The target was a bacterial polymerase nucleotidyl transferase domain-containing protein.

Target sequence: MNKSEIIEILKTLKPQYQQEGMNIVGLFGSFARGEEKSDSDVDIVYEIEKGKTFSMFKYLKYLADLEKSLQHKVDLVRAETIKTDLKPYIYKDMIYV

Starting antibody Fv, with the heavy chain (HC) and light chain (LC) each numbered sequentially: VH: QVQLTESGPGLVAPSQSLSITCTVSGFSLTSQDVHWVRQPPGKGLEWLVVIRRGGGKYYNSALKSRLSISKDNSKSQVFLKMNSLQTDDTAMYYCARGAPPDYWGQGTTLTVSS VL: DIELTQSPATLSVTPGDSVSLSCRASQSVYAYLHWYQQKSHESPRLLIKYAKIRASGIPSRFSGSGSGTDFTLSINSVETEDFGMYFCQQTYSDVETFGGGTKLEIK

Structure prediction before any mutation:
């Protein structure tokens, strides 16, 4: 599975996640750069809609759903919690969904 | 190349148990889900069970009491067991990988006959 | 369990015709609906995943549409190799299901 296939799946799933208050923002990391290996994680940035509750149960459910759909380990990174010194590295190569 | 190959007993008597093995190559069982799906002669596809890449197991609701699934990641094998076979369990049995399943084995025929 | 109802059960057409096959879910499966082709004596072949994404190597005459409960597989200009069975599958639930199938046959 390459970045084009991942992006197509994420775009298809994005509306239903958005209804639950989770906005998929983009793909970053080795898949976004085309440098992935067979055991590479799929690195995804997401954000939470203001005023919505987002429980650990919802997080784990969406993580499991994404890992099922992509058949890879997924690293979900919340945009609001990205450390300032990491922002240039994450956003530099990010492919927005 | 991704391959899945089913192997099973072919013919069994009613009330006995089915044991069939899916041997995979070209991918790791720790990276992909594997499903079992059956098809009675001249009929449609019936999903039986999945074992997730992380080990989670989910079963067809009507058959759950008779089904079990396991895998050996190091041997690249997935095992299906079905108890209390009846003649209407006669079918082609497939294993398939992915979500949704994108690679399928050629299937193995099970005939349940007295 | 989520039931998938495919219609029609049989569709008789002439090569070159364009056709649509229906799959209806008993409850919303969102975009988690997939389409398979099965020719006589062969294993199923994934055609369309996530309602509208063609699988690798699938000709562009195959397309999918729909979301929620109503889904359509379209074949533009049917070719002789397209005759066979077509199944839909939902993977929204952890308990997955297939539809009963539509037979596409030569008129």
């Amino acid at each position: 599975m390459n970045k084009s296939e991942i992006i197509e799946i994420l775009k298809t799933l994005k509306p239903q996640y958005q209804q639950e208050g989770m906005n998929i923002v983009g793909l970053f990391g080795s898949f976004a750069r085309g440098e992935e290996k067979s055991d590479s994680d799929v690195d995804i940035v997401y954000e939470i809609e203001k005023g919505k509750t987002f429980s650990m149960f919802k997080y784990l459910k969406y993580l499991a759903d994404l890992e099922k759909s992509l058949q890879h380990k997924v690293d979900l990174v919340r945009a609001e919690t990205i450390k300032t010194d990491l922002k240039p590295y994450i956003y530099k190569d990010m492919i927005y969904v | 190349q991704v391959q899945l190959t089913e192997s099973g007993p072919g013919l069994v008597a009613p009330s006995q148990s089915l044991s069939i093995t899916c041997t995979v190559s070209g991918f790791s069982l720790t990276s992909q889900d594997v499903h079992w799906v059956r098809q009675p002669p001249g009929k449609g596809l019936e999903w039986l069970v999945v074992i997730r890449r992380g080990g989670g197991k989910y079963y067809n609701s009507a058959l759950k009491s008779r089904l079990s699934i396991s895998k050996d990641n190091s041997k690249s094998q997935v095992f299906l067991k079905m108890n209390s076979l009846q003649t209407d369990d006669t079918a082609m049995y497939y294993c398939a990988r992915g979500a949704p399943p994108d690679y399928w084995g050629q299937g193995t025929t099970l005939t349940v006959s007295s | 369990d989520i039931e998938l109802t495919q219609s029609p059960a049989t569709l008789s057409v002439t090569p070159g015709d364009s056709v649509s096959l229906s799959c209806r879910a008993s409850q919303s499966v969102y975009a988690y609906l997939h389409w398979y082709q099965q020719k006589s004596h062969e294993s199923p072949r994934l055609l369309i995943k996530y309602a509208k994404i063609r699988a690798s190597g699938i000709p562009s005459r195959f397309s999918g549409s729909g979301s929620g409960t109503d889904f359509t597989l379209s074949i533009n200009s049917v070719e002789t190799e397209d005759f066979g069975m077509y199944f839909c599958q939902q993977t929204y639930s952890d308990v997955e299901t297939f539809g009963g199938g539509t037979k596409l046959e030569i008129k």

All structures and binding effects described here were computed, and would need to be confirmed by experiment.

With HC Q32L introduced into CDR-H1 of the starting design, the predicted affinity for the target rose. The original glutamine only grazed Q71, a loop residue of the target, whereas the leucine packed against it. Although a glutamine ends in a polar amide, its methylene groups offer a nonpolar surface, and covering that surface may have accounted for the gain. This design became the current lead.

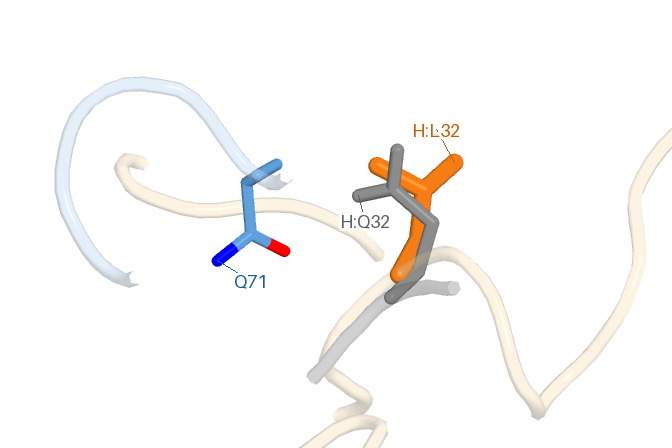
HC Q32L beside target Q71, with the old side chain in gray, the new one in orange and the target residue in blue. Throughout, dashed lines are the polar contacts of just the one model drawn; the description keeps to bonds found in a majority of the models.

Per the model, LC T91N in CDR-L3 probably left affinity about where it was. Threonine and asparagine both hydrogen-bonded to target K68 through the backbone, an interaction that needs no particular side chain. Elsewhere, the backbone of LC Y92 gained a hydrogen bond to K68 while LC Y32 lost its bond to target Q16, and these changes may have offset each other. The substitution was not retained.

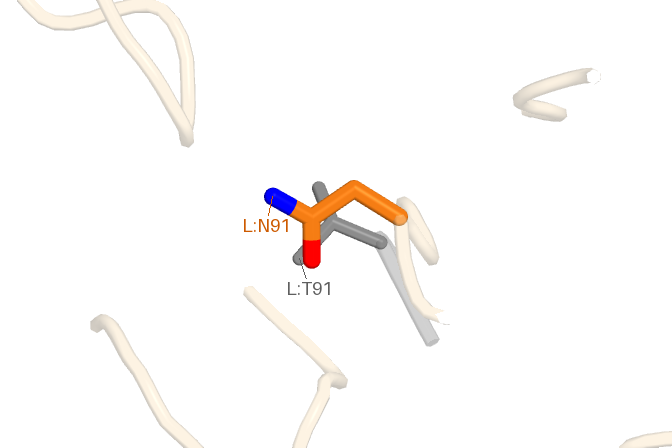
LC T91N, with no target residue near enough to be drawn.

The computed effect of LC Y30N and LC Y92Q, introduced together, was favorable. In CDR-L1, the asparagine packed against target Q16 as the tyrosine had done. In CDR-L3, the glutamine had only marginal contact with target K68, again like the tyrosine it replaced. Neither aromatic ring therefore seemed necessary, but the contacts did not explain the gain, and it could not be assigned to either substitution alone. Both were carried forward in the current lead.

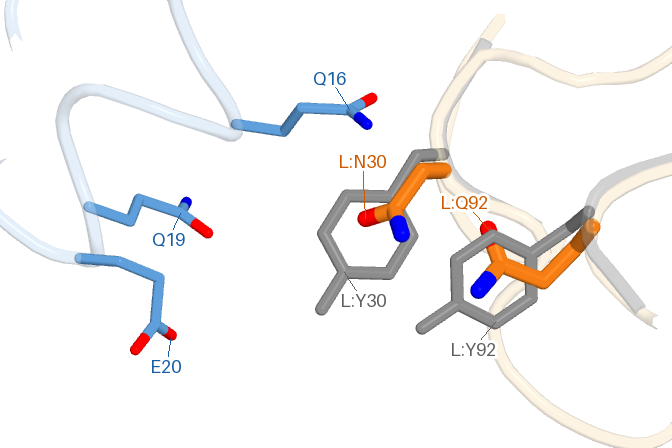
LC Y30N and LC Y92Q, shown with target Q16, Q19 and E20.

With LC S93Q introduced into CDR-L3, the predicted affinity held steady. The serine lay at the fringe of the interface, scarcely reaching target K68, and the longer glutamine engaged that lysine no more closely. The current lead kept its serine.

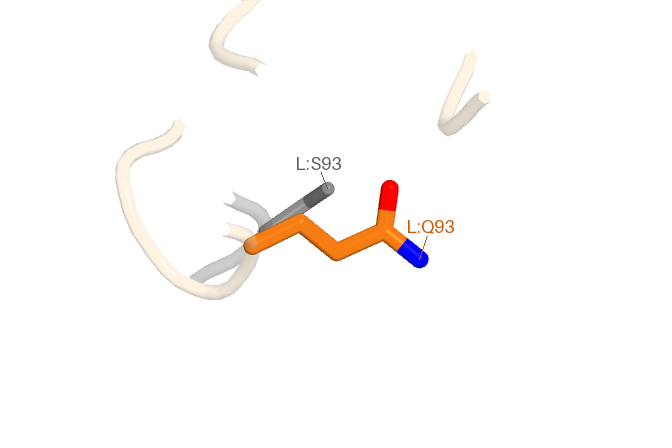
LC S93Q, with no target residue within drawing range.

According to the model, LC I53N in CDR-L2 probably lowered affinity. The isoleucine had packed against E8 and I9 on a target helix. The asparagine gave up this packing and instead formed a hydrogen bond to target T12, about one turn farther along. A surface hydrogen bond must compete with water, and this one apparently did not repay the loss of nonpolar contact. The isoleucine was retained.

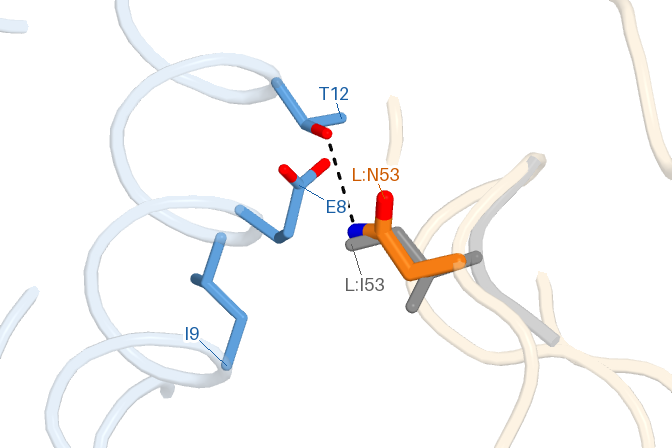
LC I53N, shown with target E8, I9 and T12.

For HC G98N in CDR-H3, the calculated effect on binding was favorable. Both glycine and asparagine made only glancing contact with target Q71, so no new interaction accounted for the improvement. Replacing a glycine restricts backbone motion, and a small polar side chain may have steadied the loop without crowding it, although this remained conjecture. The design became the current lead.

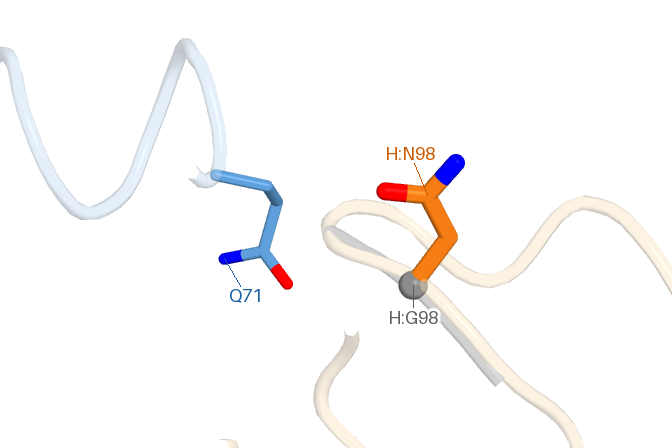
HC G98N, shown with target Q71.

With HC L32F introduced, the modelled affinity fell. The leucine had packed against target Q71, but the phenylalanine hardly reached it, and HC A99 in CDR-H3 also lost its packing on that residue. Hydrophobicity alone was evidently insufficient here. The larger, rigid ring seemed to fit less well than the branched leucine and to disturb the surroundings of Q71. The current lead was unchanged.

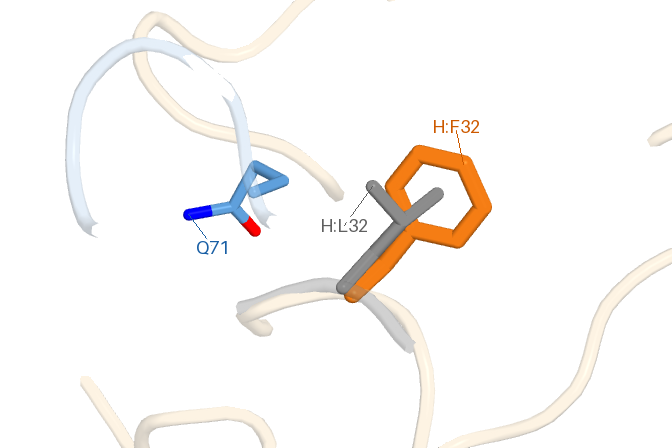
HC L32F, shown with target Q71.

Per the model, combining HC R53K in CDR-H2 with LC D94L in CDR-L3 probably weakened binding severely. In the current lead, HC R53 packed against target Q71 and H72 and hydrogen-bonded to the H72 backbone, while LC D94 formed a salt bridge with target K68. The new design could not be placed reliably on the target, so its contacts were unknown. Lysine preserves the charge of arginine but not its flat guanidinium group, and leucine cannot form a salt bridge. Either change, or both, could have been responsible, and neither was kept.

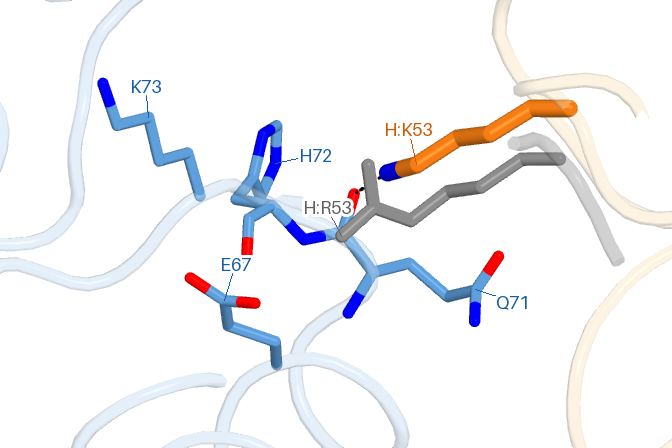
HC R53K, shown with target E67, Q71, H72 and K73.

The predicted effect of LC Y32K in CDR-L1 was favorable. The tyrosine had packed against target L13 and Q16 and hydrogen-bonded to Q16 and Y17. The lysine preserved only the L13 packing, but added a salt bridge to D65 on another helical segment of the target. Nearby, LC Y50 gained packing on target T12 and L13, while the backbone of LC A31 lost a hydrogen bond to Q16.

Lysine plausibly suited this site because its aliphatic stem could lie against a leucine while its charged tip reached an aspartate. That pairing, together with the added packing by LC Y50, appeared to outweigh the lost hydrogen bonds. This design became the current lead.

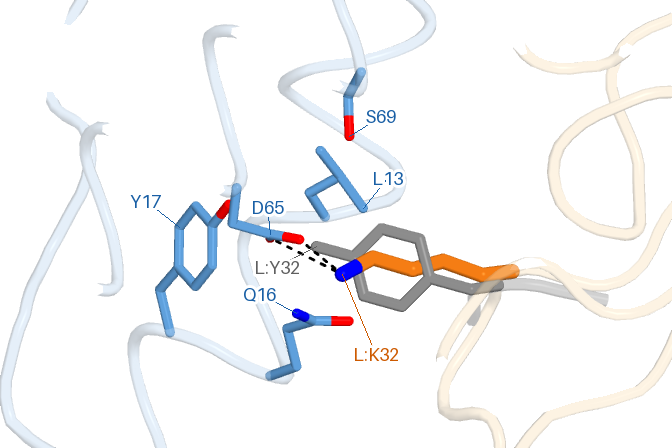
LC Y32K, shown with target L13, Q16, Y17, D65 and S69.

With HC D33T introduced into CDR-H1, the predicted affinity declined. The aspartate had hydrogen-bonded to target Q71 through both its backbone and its side chain, and had also packed against it. Threonine kept both kinds of hydrogen bond but lost the packing. Its neutral hydroxyl may also have been a weaker partner for the glutamine amide than the carboxylate was. The aspartate stayed in the current lead.

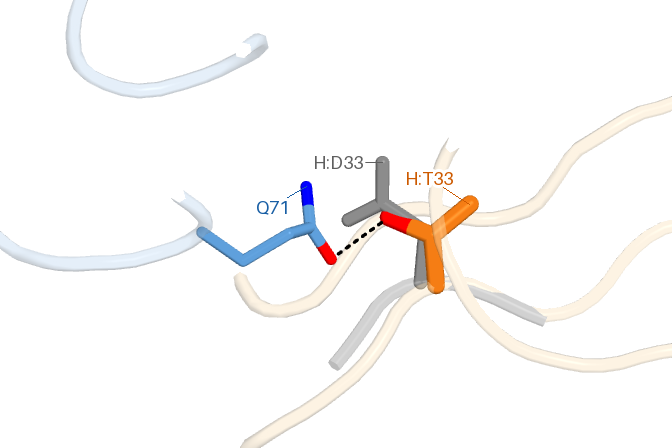
HC D33T, shown with target Q71.

In the model, HC D33H probably reduced affinity by a large margin. The histidine still packed against target Q71 and hydrogen-bonded to it through the side chain, but the backbone hydrogen bond was gone. HC R53 and HC A99 also ceased to pack against Q71, and a new salt bridge between LC K49 and target E5 did not compensate. The bulkier ring may have shifted Q71 away from the residues that normally surrounded it. The substitution was discarded.

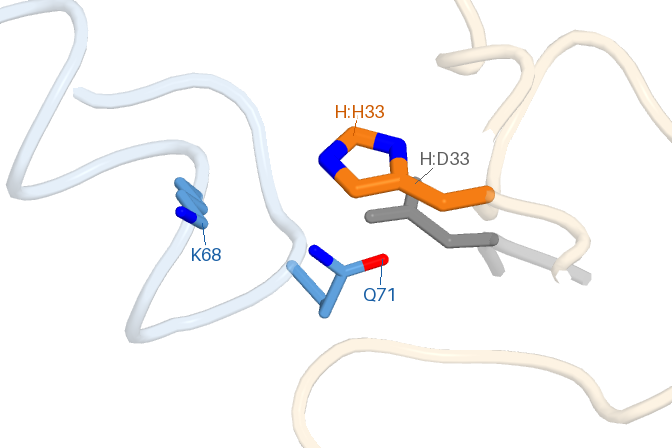
HC D33H, shown with target K68 and Q71.

The computed effect of HC A99L in CDR-H3 was essentially neutral. The alanine packed against target Q71, and the leucine maintained that contact while extending to target K68. The position thus had room for a larger nonpolar group, but the extra packing brought no clear predicted benefit. The current lead kept the alanine.

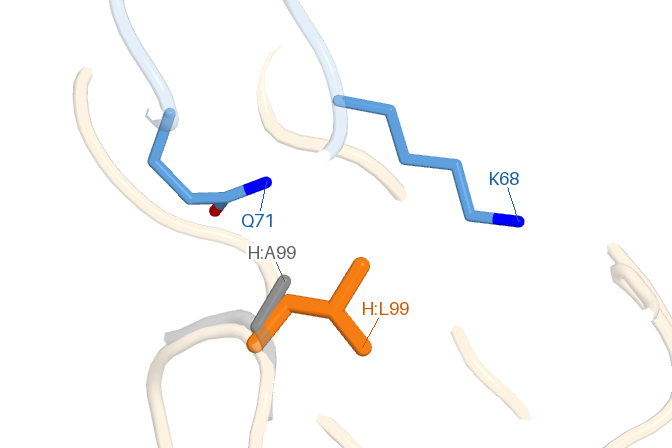
HC A99L, shown with target K68 and Q71.

With HC R53N introduced, the modelled affinity changed little. The short asparagine lost the arginine's packing on target Q71 and H72 and its hydrogen bond to the H72 backbone, leaving only slight contact with Q71. These interactions apparently contributed little on balance. The result cast suspicion on LC D94L in the earlier paired design, although it did not show that lysine would be tolerated at HC position 53. The arginine was retained.

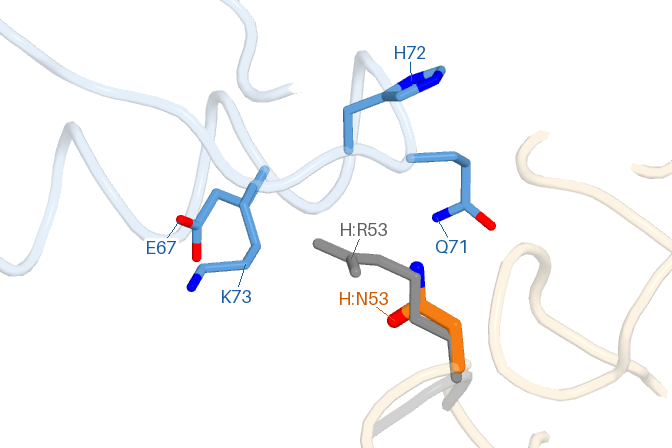
HC R53N, shown with target E67, Q71, H72 and K73.

Per the model, LC S93R probably made no appreciable difference to affinity. Like the serine, the arginine only brushed target K68. A positive charge near a lysine might have been repulsive, and the lack of a penalty suggested that this side chain stayed largely clear of the target. The substitution was not carried forward.

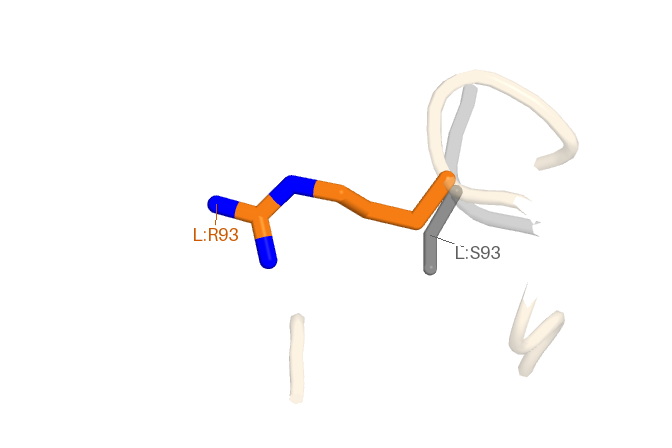
LC S93R, with no target residue close enough to appear.

For HC N98L, the predicted effect on binding was strongly unfavorable. The asparagine had been in marginal contact with target Q71, and the leucine made no consistent contact with the target at all. HC R53 lost its packing on target H72, while the backbone of LC S93 gained a hydrogen bond to target K68. These modest changes did not explain so large a decline. Since asparagine had outperformed both glycine and leucine, its role may have been to support the conformation of CDR-H3. It remained in the current lead.

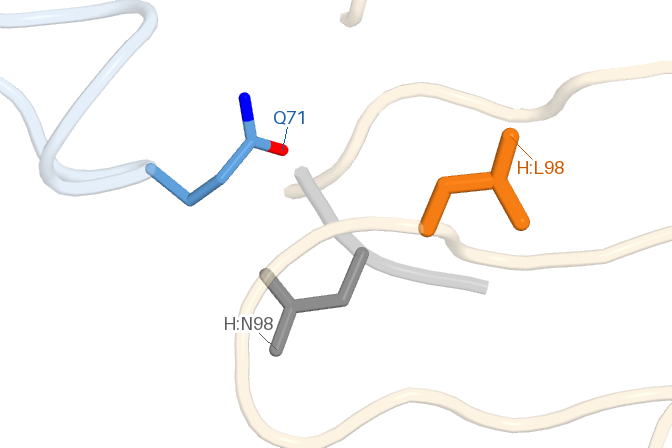
HC N98L, shown with target Q71.

With HC D33S introduced, the computed affinity fell. Serine behaved like threonine, preserving the backbone and side-chain hydrogen bonds to target Q71 but losing the packing. Because serine is unbranched, the branching of threonine was unlikely to be the sole cause of the earlier decline. Together with the histidine result, this suggested that the site favored the particular size and carboxylate group of aspartate, which was kept.

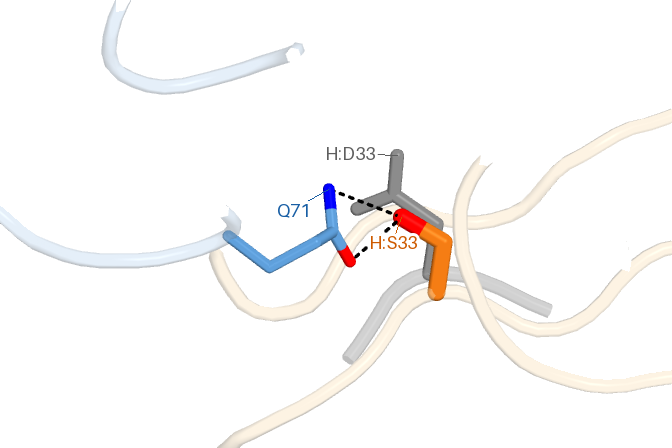
HC D33S, shown with target Q71.

According to the model, LC T91Y probably weakened binding. The tyrosine retained the backbone hydrogen bond to target K68 and added packing against that lysine, so the contacts alone did not account for the loss. Given that asparagine had been tolerated here, the large ring may have introduced crowding or strain. The current lead kept its threonine.

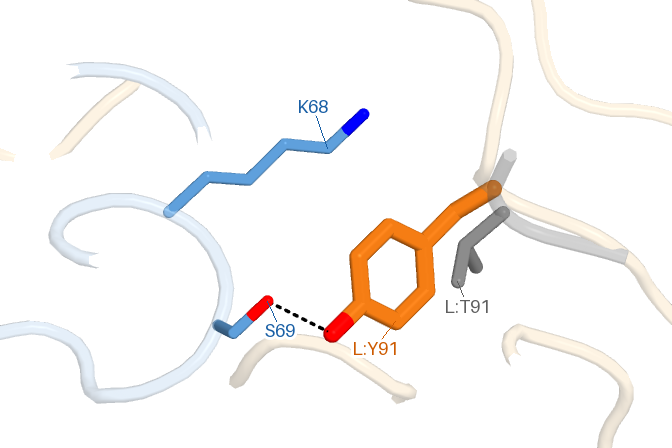
LC T91Y, shown with target K68 and S69.

The calculated effect of LC S93Y was negligible. The tyrosine, like the other residues examined at this position, had minimal contact with target K68. LC D94 lost its salt bridge to K68, but LC E96 formed one in its place, which suggested that either acidic residue could serve as the partner. The substitution was not retained.

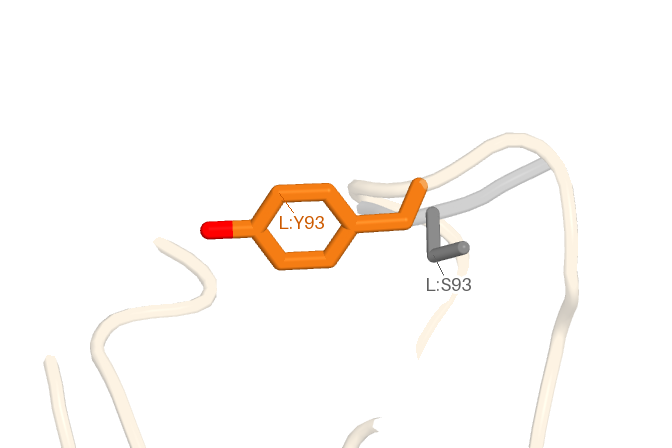
LC S93Y, with no target residue lying near enough to be shown.

The best design overall was the one produced by LC Y32K, which also carried HC Q32L, HC G98N, LC Y30N and LC Y92Q. It was predicted to bind far better than the starting design, and its interface was modelled with confidence.

Final sequence: VH: QVQLTESGPGLVAPSQSLSITCTVSGFSLTSLDVHWVRQPPGKGLEWLVVIRRGGGKYYNSALKSRLSISKDNSKSQVFLKMNSLQTDDTAMYYCARNAPPDYWGQGTTLTVSS VL: DIELTQSPATLSVTPGDSVSLSCRASQSVNAKLHWYQQKSHESPRLLIKYAKIRASGIPSRFSGSGSGTDFTLSINSVETEDFGMYFCQQTQSDVETFGGGTKLEIK

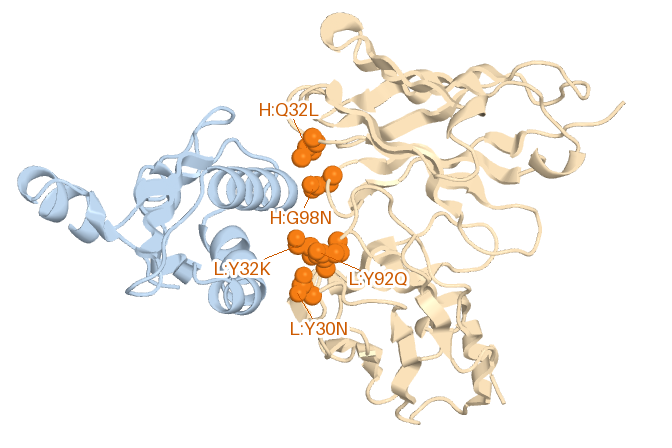
The whole final complex, with the target in pale blue, the binder in pale orange and the side chains that differ from the start as orange spheres.

Taken together, the predictions favored a close fit around target Q71, with leucine at HC position 32 for packing and aspartate at HC position 33 for both hydrogen bonding and packing. Asparagine was preferred at HC position 98, probably for an indirect structural reason. On the target's helices, they favored isoleucine at LC position 53 against E8 and I9, and lysine at LC position 32 to cover L13 and pair with D65. LC Y50 packed against target I9, T12 and L13, although it was never varied. Target K68 appeared best served by a backbone hydrogen bond from a compact residue at LC position 91 and an acidic partner in CDR-L3, though the need for that charge was not tested in isolation.

LC position 93 and HC position 99 tolerated the replacements examined without gain, as did HC position 53 with asparagine, and the tyrosines at LC positions 30 and 92 could be replaced together with asparagine and glutamine. The predictions argued against rings at HC positions 32 and 33 or LC position 91, small hydroxyl residues at HC position 33, leucine at HC position 98, the pairing of HC R53K with LC D94L, and trading the nonpolar packing at LC position 53 for a hydrogen bond.